# Replacements in a minibinder against ParE

The target is the plasmid stabilization system protein ParE from Flavobacteriaceae.

Target sequence: MSYNTVASSLANTSYLNNIEYLDLYWSEKEIVRFIKKTEAIISVLKEAPKTFKTWHVDTTIHCIEIEKQITLYYEIQENTVYLLLFFTNHQNPEKLQELLLG

Starting binder sequence: SLRFALFWSALWILMSVPASPDLQAYYQKEFLASLEAGDPAAAIDVVYQFANEPSISPDDRKNLRLFYRYLKKLYEKEQKKKKKKK

All structures and binding effects described here are predicted by computation, and none is measured.

Trial 1. Once K73R is in the sequence, predicted affinity is higher than that of the starting design. K73, in binder helix 4, has no stable contact with the target, whereas arginine grazes target D23. Its longer reach and broad, positively charged tip may suit this acidic patch, although so light a contact is only a partial explanation. The K73R variant becomes the incumbent.

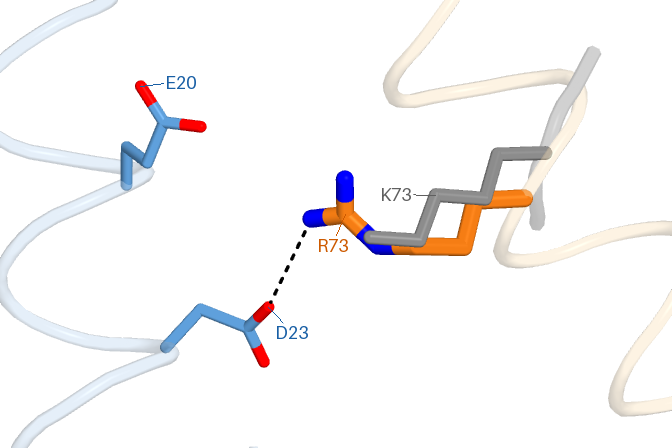
K73R beside target E20 and D23, with the old side chain in gray, the new one in orange and target residues in blue. Throughout, dashed lines are the polar contacts of just the one model drawn; the text follows the consensus of the predictions, so the two can differ.

Trial 2. A5I is likely a large setback. In the incumbent, A5 of binder helix 1 rests against target I35, but with isoleucine no reliable binding pose emerges. Both side chains are nonpolar, so the probable difficulty is size: a branched residue may not fit where a methyl group lets the helices approach closely. A5 stays.

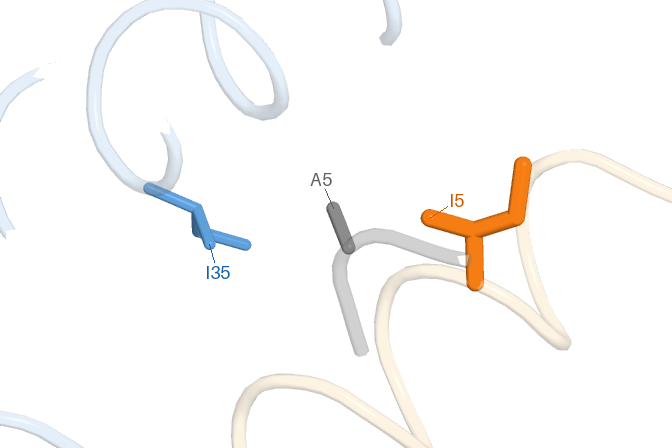
A5I and target I35.

Trial 3. Variant F67D, modelled against the target, shows a large loss in affinity. F67, in binder helix 4, covers target L16, and the aspartate variant cannot be placed on the target with confidence. The replacement presumably removes a hydrophobic contact and leaves a charge beside a leucine that cannot compensate for it. The incumbent is retained.

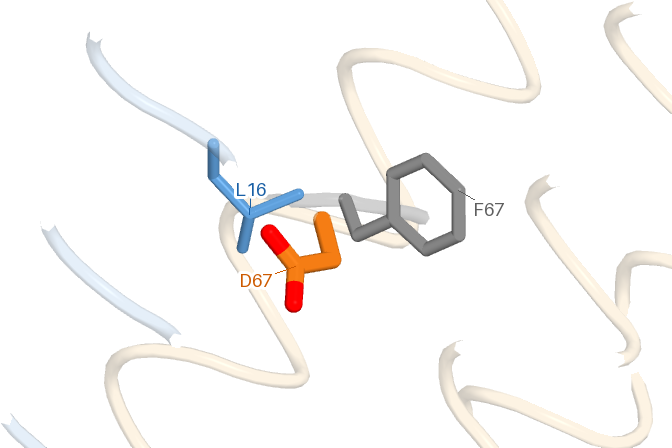
F67D overlaid on the incumbent's pose, with target L16.

Trial 4. The S9M variant's engagement with the target likely fades sharply. Binder S9, in helix 1, both lies against target Y15 and forms a hydrogen bond with it. With methionine the pose becomes uncertain. Losing the hydroxyl and adding a long side chain at a close contact could each contribute, and the serine is kept.

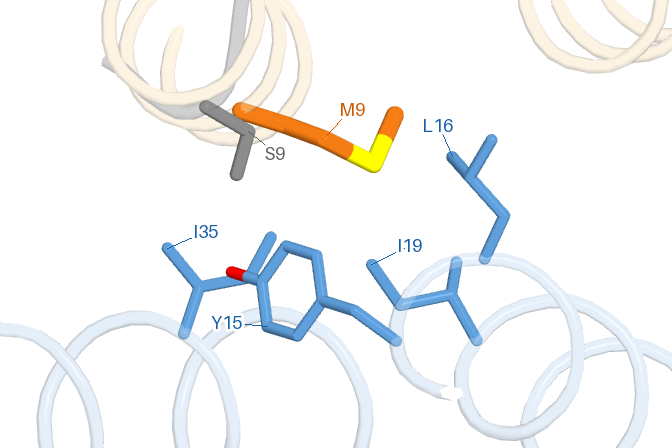
S9M among target Y15, L16, I19 and I35.

Trial 5. With S9E in the sequence, affinity is expected to be much lower. The serine's contact with target Y15 again gives way to a complex with no dependable pose. Glutamate can accept hydrogen bonds, but it is larger and brings a charge into mostly nonpolar surroundings. Together with S9M, this suggests that the site needs a small side chain and that polarity alone is insufficient. The incumbent stands.

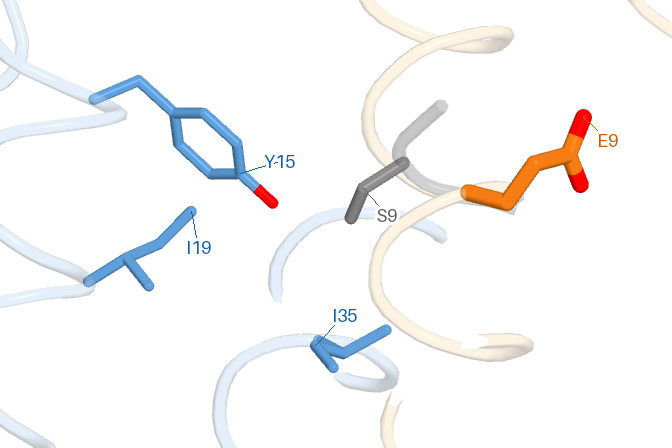
S9E with target Y15, I19 and I35.

Trial 6. L6F is likely a major setback. L6, in binder helix 1, only brushes target I35, yet the phenylalanine variant yields no trustworthy pose. So marginal a contact does not explain the size of the effect, although a rigid ring might disturb the seating of the helix. L6 remains.

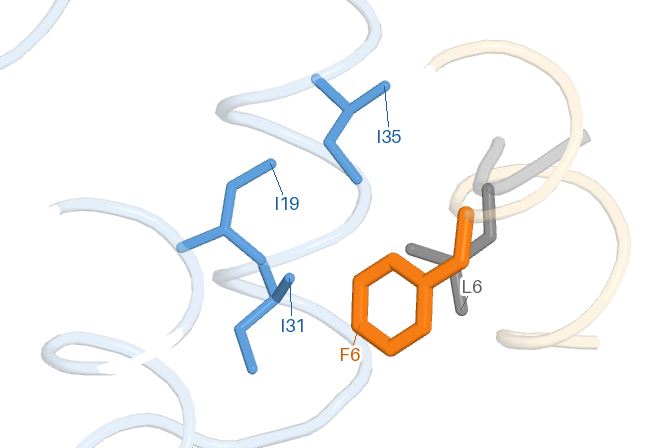
L6F near target I19, I31 and I35.

Trial 7. Variant W8Y, assessed against the target, gives a large predicted loss in affinity. W8, in binder helix 1, lies across target I35 and E39, whereas tyrosine leaves the binding arrangement unresolved. Its smaller ring and polar hydroxyl probably cannot reproduce the broad surface that the indole offers to the target helix. The tryptophan is retained.

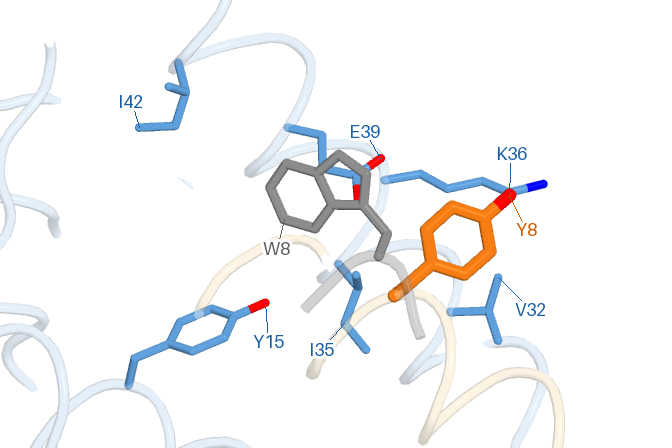
W8Y with target Y15, V32, I35, K36, E39 and I42.

Trial 8. The Y70V variant's engagement with the target likely remains steady. Y70, in binder helix 4, leans on target I19 and D23, while valine contacts E20 instead. Elsewhere, binder W8 gains packing with target T38 and I42, and binder S16 forms a hydrogen bond to target N12. Binder D60 loses its hydrogen bond to target S9. These changes may offset one another, and the aromatic ring appears dispensable. The incumbent keeps Y70.

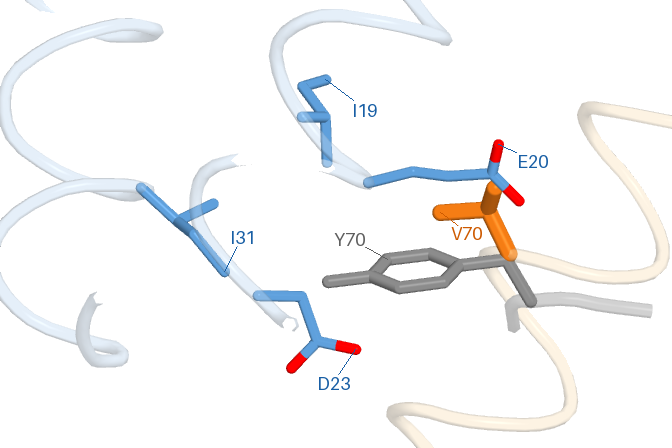
Y70V with target I19, E20, D23 and I31.

Trial 9. Once S16N is introduced, predicted affinity is far lower. Binder S16, in helix 1, makes only glancing contact with target A7 and N12. Asparagine hydrogen-bonds to target T5, packs against A7 and makes a backbone-to-backbone hydrogen bond with that strand residue. These additions do not account for the loss, although fitting the larger amide may carry a cost in strain or desolvation. The replacement is discarded.

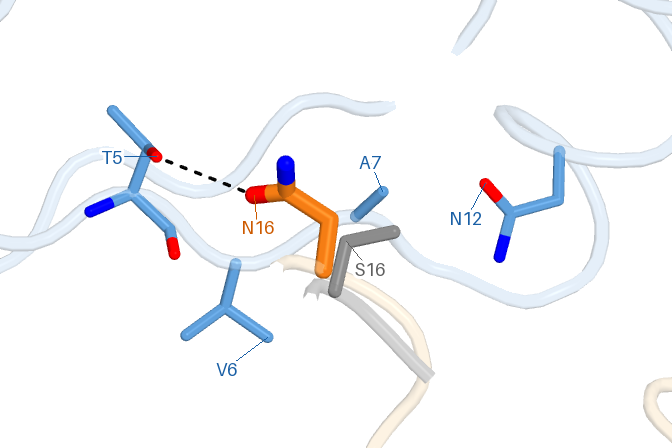
S16N with target T5, V6, A7 and N12.

Trial 10. S16M is likely a severe setback. The serine's light contact with target A7 and N12 is replaced by a complex with no credible pose. Since both a polar and a nonpolar enlargement fare badly, limited room beside the target strand is a plausible common cause. Binder S16 stays.

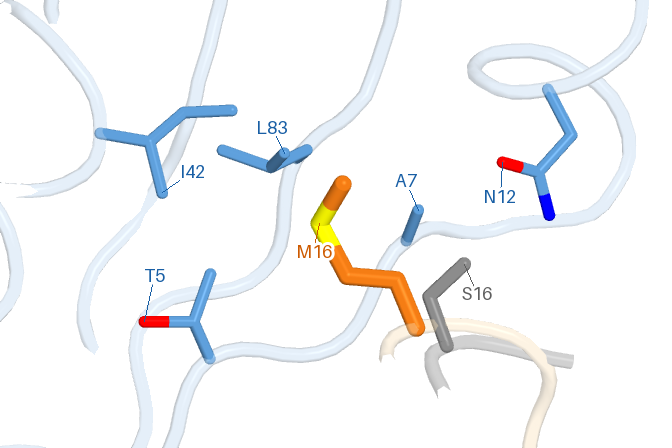
S16M among target T5, A7, N12, I42 and L83.

Trial 11. Variant A5R, computed against the target, shows a large loss in affinity. Alanine fits against target I35, but arginine gives no well-supported pose. Its charge is a poor match for isoleucine, and the similar result with uncharged A5I points to bulk as the shared problem. The incumbent is unchanged.

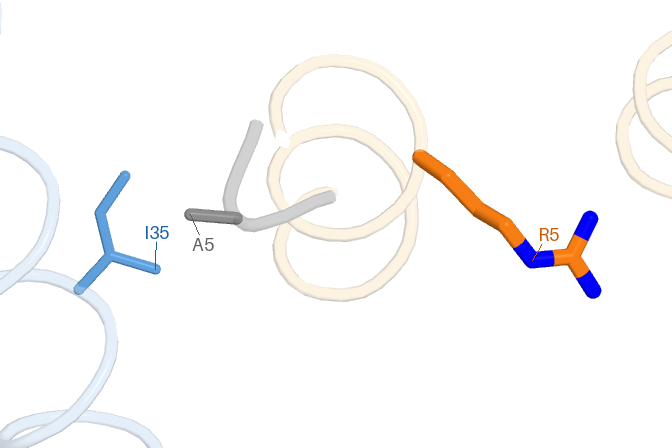
A5R overlaid on the incumbent's pose, with target I35.

Trial 12. The I13F variant's engagement with the target likely fades. I13, in binder helix 1, lightly touches target N12, Y15 and L16, whereas phenylalanine settles on N12 alone. Binder L6 gains packing against target I35, while binder W8 loses it. The ring may shift helix 1 enough to trade a valuable tryptophan contact for a lesser one. I13 is kept.

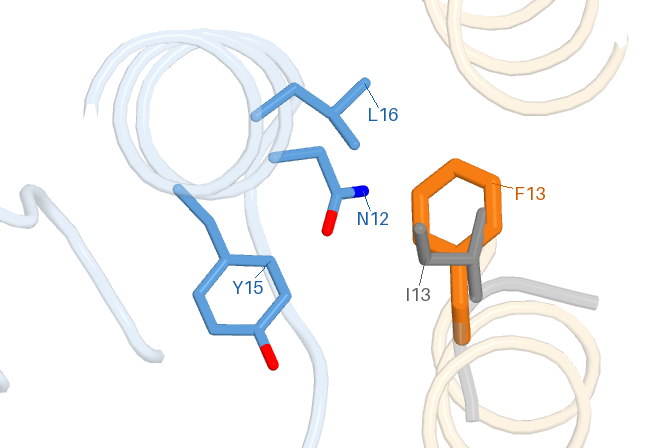
I13F with target N12, Y15 and L16.

Trial 13. With Y70I in place, affinity is predicted to be higher. Binder position 70 moves from target I19 and D23 to L16 and E20. Binder W8 gains contact with target T38, and binder S16 and N63 form hydrogen bonds to target N12 and S9, respectively. Binder D60 loses its bond to target S9. Much of this also occurs with valine, but isoleucine is a carbon longer and reaches the hydrophobic L16, which may explain the difference. This variant, carrying K73R and Y70I, becomes the incumbent.

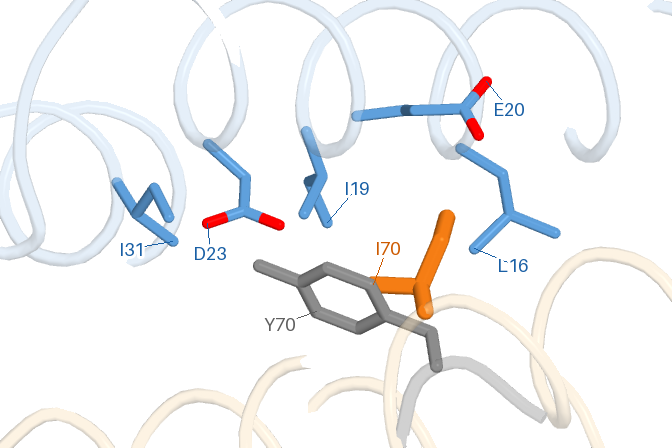
Y70I with target L16, I19, E20, D23 and I31.

Trial 14. L6F, now made alongside Y70I, is likely a setback. Where leucine skims target I35, phenylalanine packs against both I19 and I35. However, binder W8 loses its packing with I35, and binder S9 loses its packing with target Y15. The ring appears to gain its contacts at the expense of its neighbors. The penalty is milder than in trial 6, but both backgrounds favor leucine, which is retained.

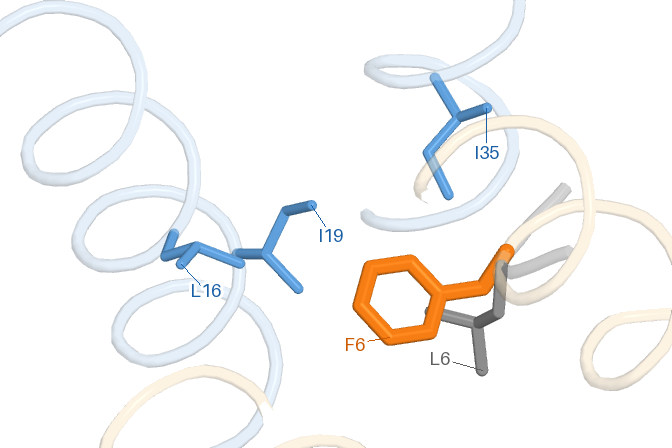
L6F with target L16, I19 and I35.

Trial 15. Variant L66F, modelled against the target, shows essentially no change in affinity. L66, in binder helix 4, contacts target L16, and phenylalanine extends this to N17 and E20. Meanwhile, binder I70 loses contact with target E20, and binder L74 with target D23. The added surface lies against polar residues, where a nonpolar ring probably earns little. The incumbent stands.

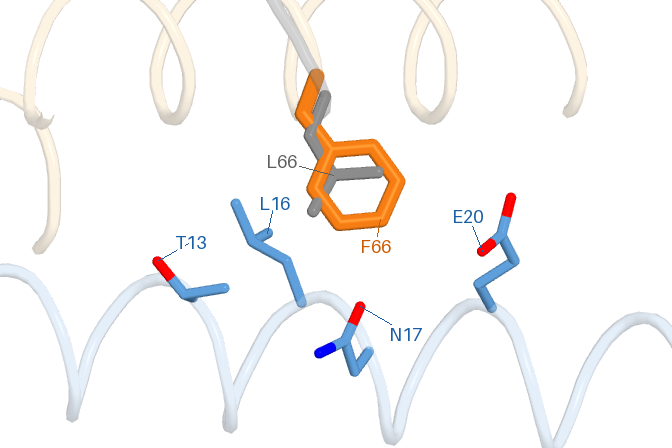
L66F with target T13, L16, N17 and E20.

Trial 16. The F67L variant's engagement with the target likely intensifies. Leucine preserves the phenylalanine's packing against target L16, and binder L74 loses contact with target D23. The contacts do not explain the gain. Read with F67D, it suggests that the position needs a nonpolar side chain and that a compact aliphatic one fits more comfortably than a ring. F67L joins K73R and Y70I in the incumbent.

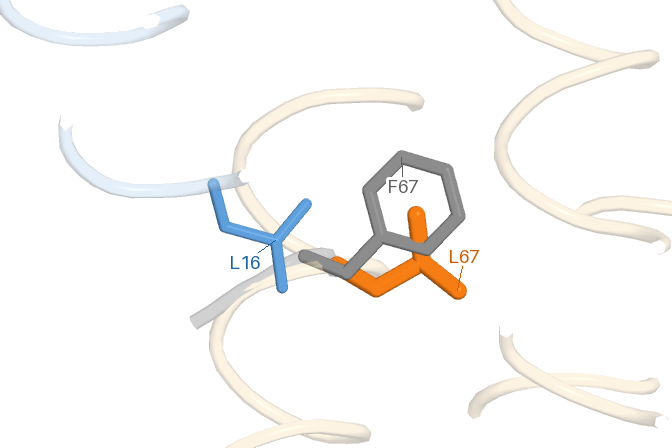
F67L and target L16.

Trial 17. Once L66M is in the sequence, predicted affinity is about the same. Methionine keeps the leucine's contact with target L16 and also reaches N17 and E20, as phenylalanine does. The agreement between the two suggests that covering L16 is sufficient and that extending onto its polar neighbors adds little. L66 stays.

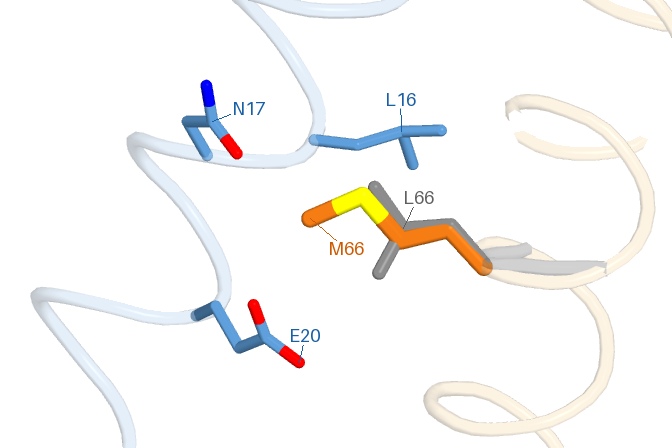
L66M with target L16, N17 and E20.

The best design overall carries F67L, Y70I and K73R, all in helix 4. It is predicted to bind far better than the starting design, and its interface is modelled with confidence.

Final binder sequence: SLRFALFWSALWILMSVPASPDLQAYYQKEFLASLEAGDPAAAIDVVYQFANEPSISPDDRKNLRLLYRILKRLYEKEQKKKKKKK

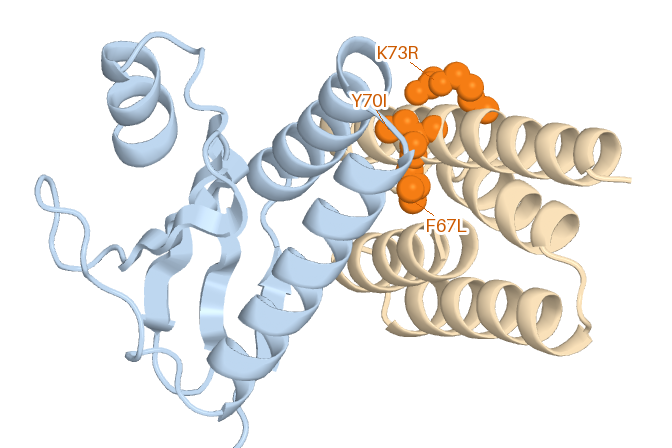
The whole final complex, with the target in pale blue, the binder in pale orange and the side chains that differ from the start as orange spheres.

Against this target, the predictions favor a closely fitted helix 1 that alternates small side chains with large hydrophobic ones. Binder A5 sits against target I35, binder S9 hydrogen-bonds to target Y15, and binder S16 lies beside target A7 and bonds to N12. All three appear to need to stay small. Binder W8 spans target I35 and E39, where tryptophan is strongly preferred to tyrosine, and binder I13 fits against target N12, Y15 and L16. Binder L2 covers target E28, I31 and V32, and binder W12 covers target A7, Y15, L83 and F86, although neither position is varied here.

On helix 4, the predictions favor aliphatic residues gathered around target L16: leucine at binder position 67, isoleucine at 70, and leucine at 66, where phenylalanine and methionine are also tolerated. Polar contacts flank this cluster. Binder N63 hydrogen-bonds to target S9 and T13, and binder R73 forms salt bridges with target E20 and D23. Binder K77 pairs with target D23 and binder K81 with target E28. Of these flanking positions only 73 is tested, and there arginine is preferred to lysine.

The replacements to avoid, according to the predictions, are larger side chains at binder positions 5, 9 and 16, phenylalanine at 6 or 13, tyrosine at 8, and a negative charge at 67. Extra contacts alone are a poor guide, particularly when they come at the cost of the packing between binder W8 and target I35.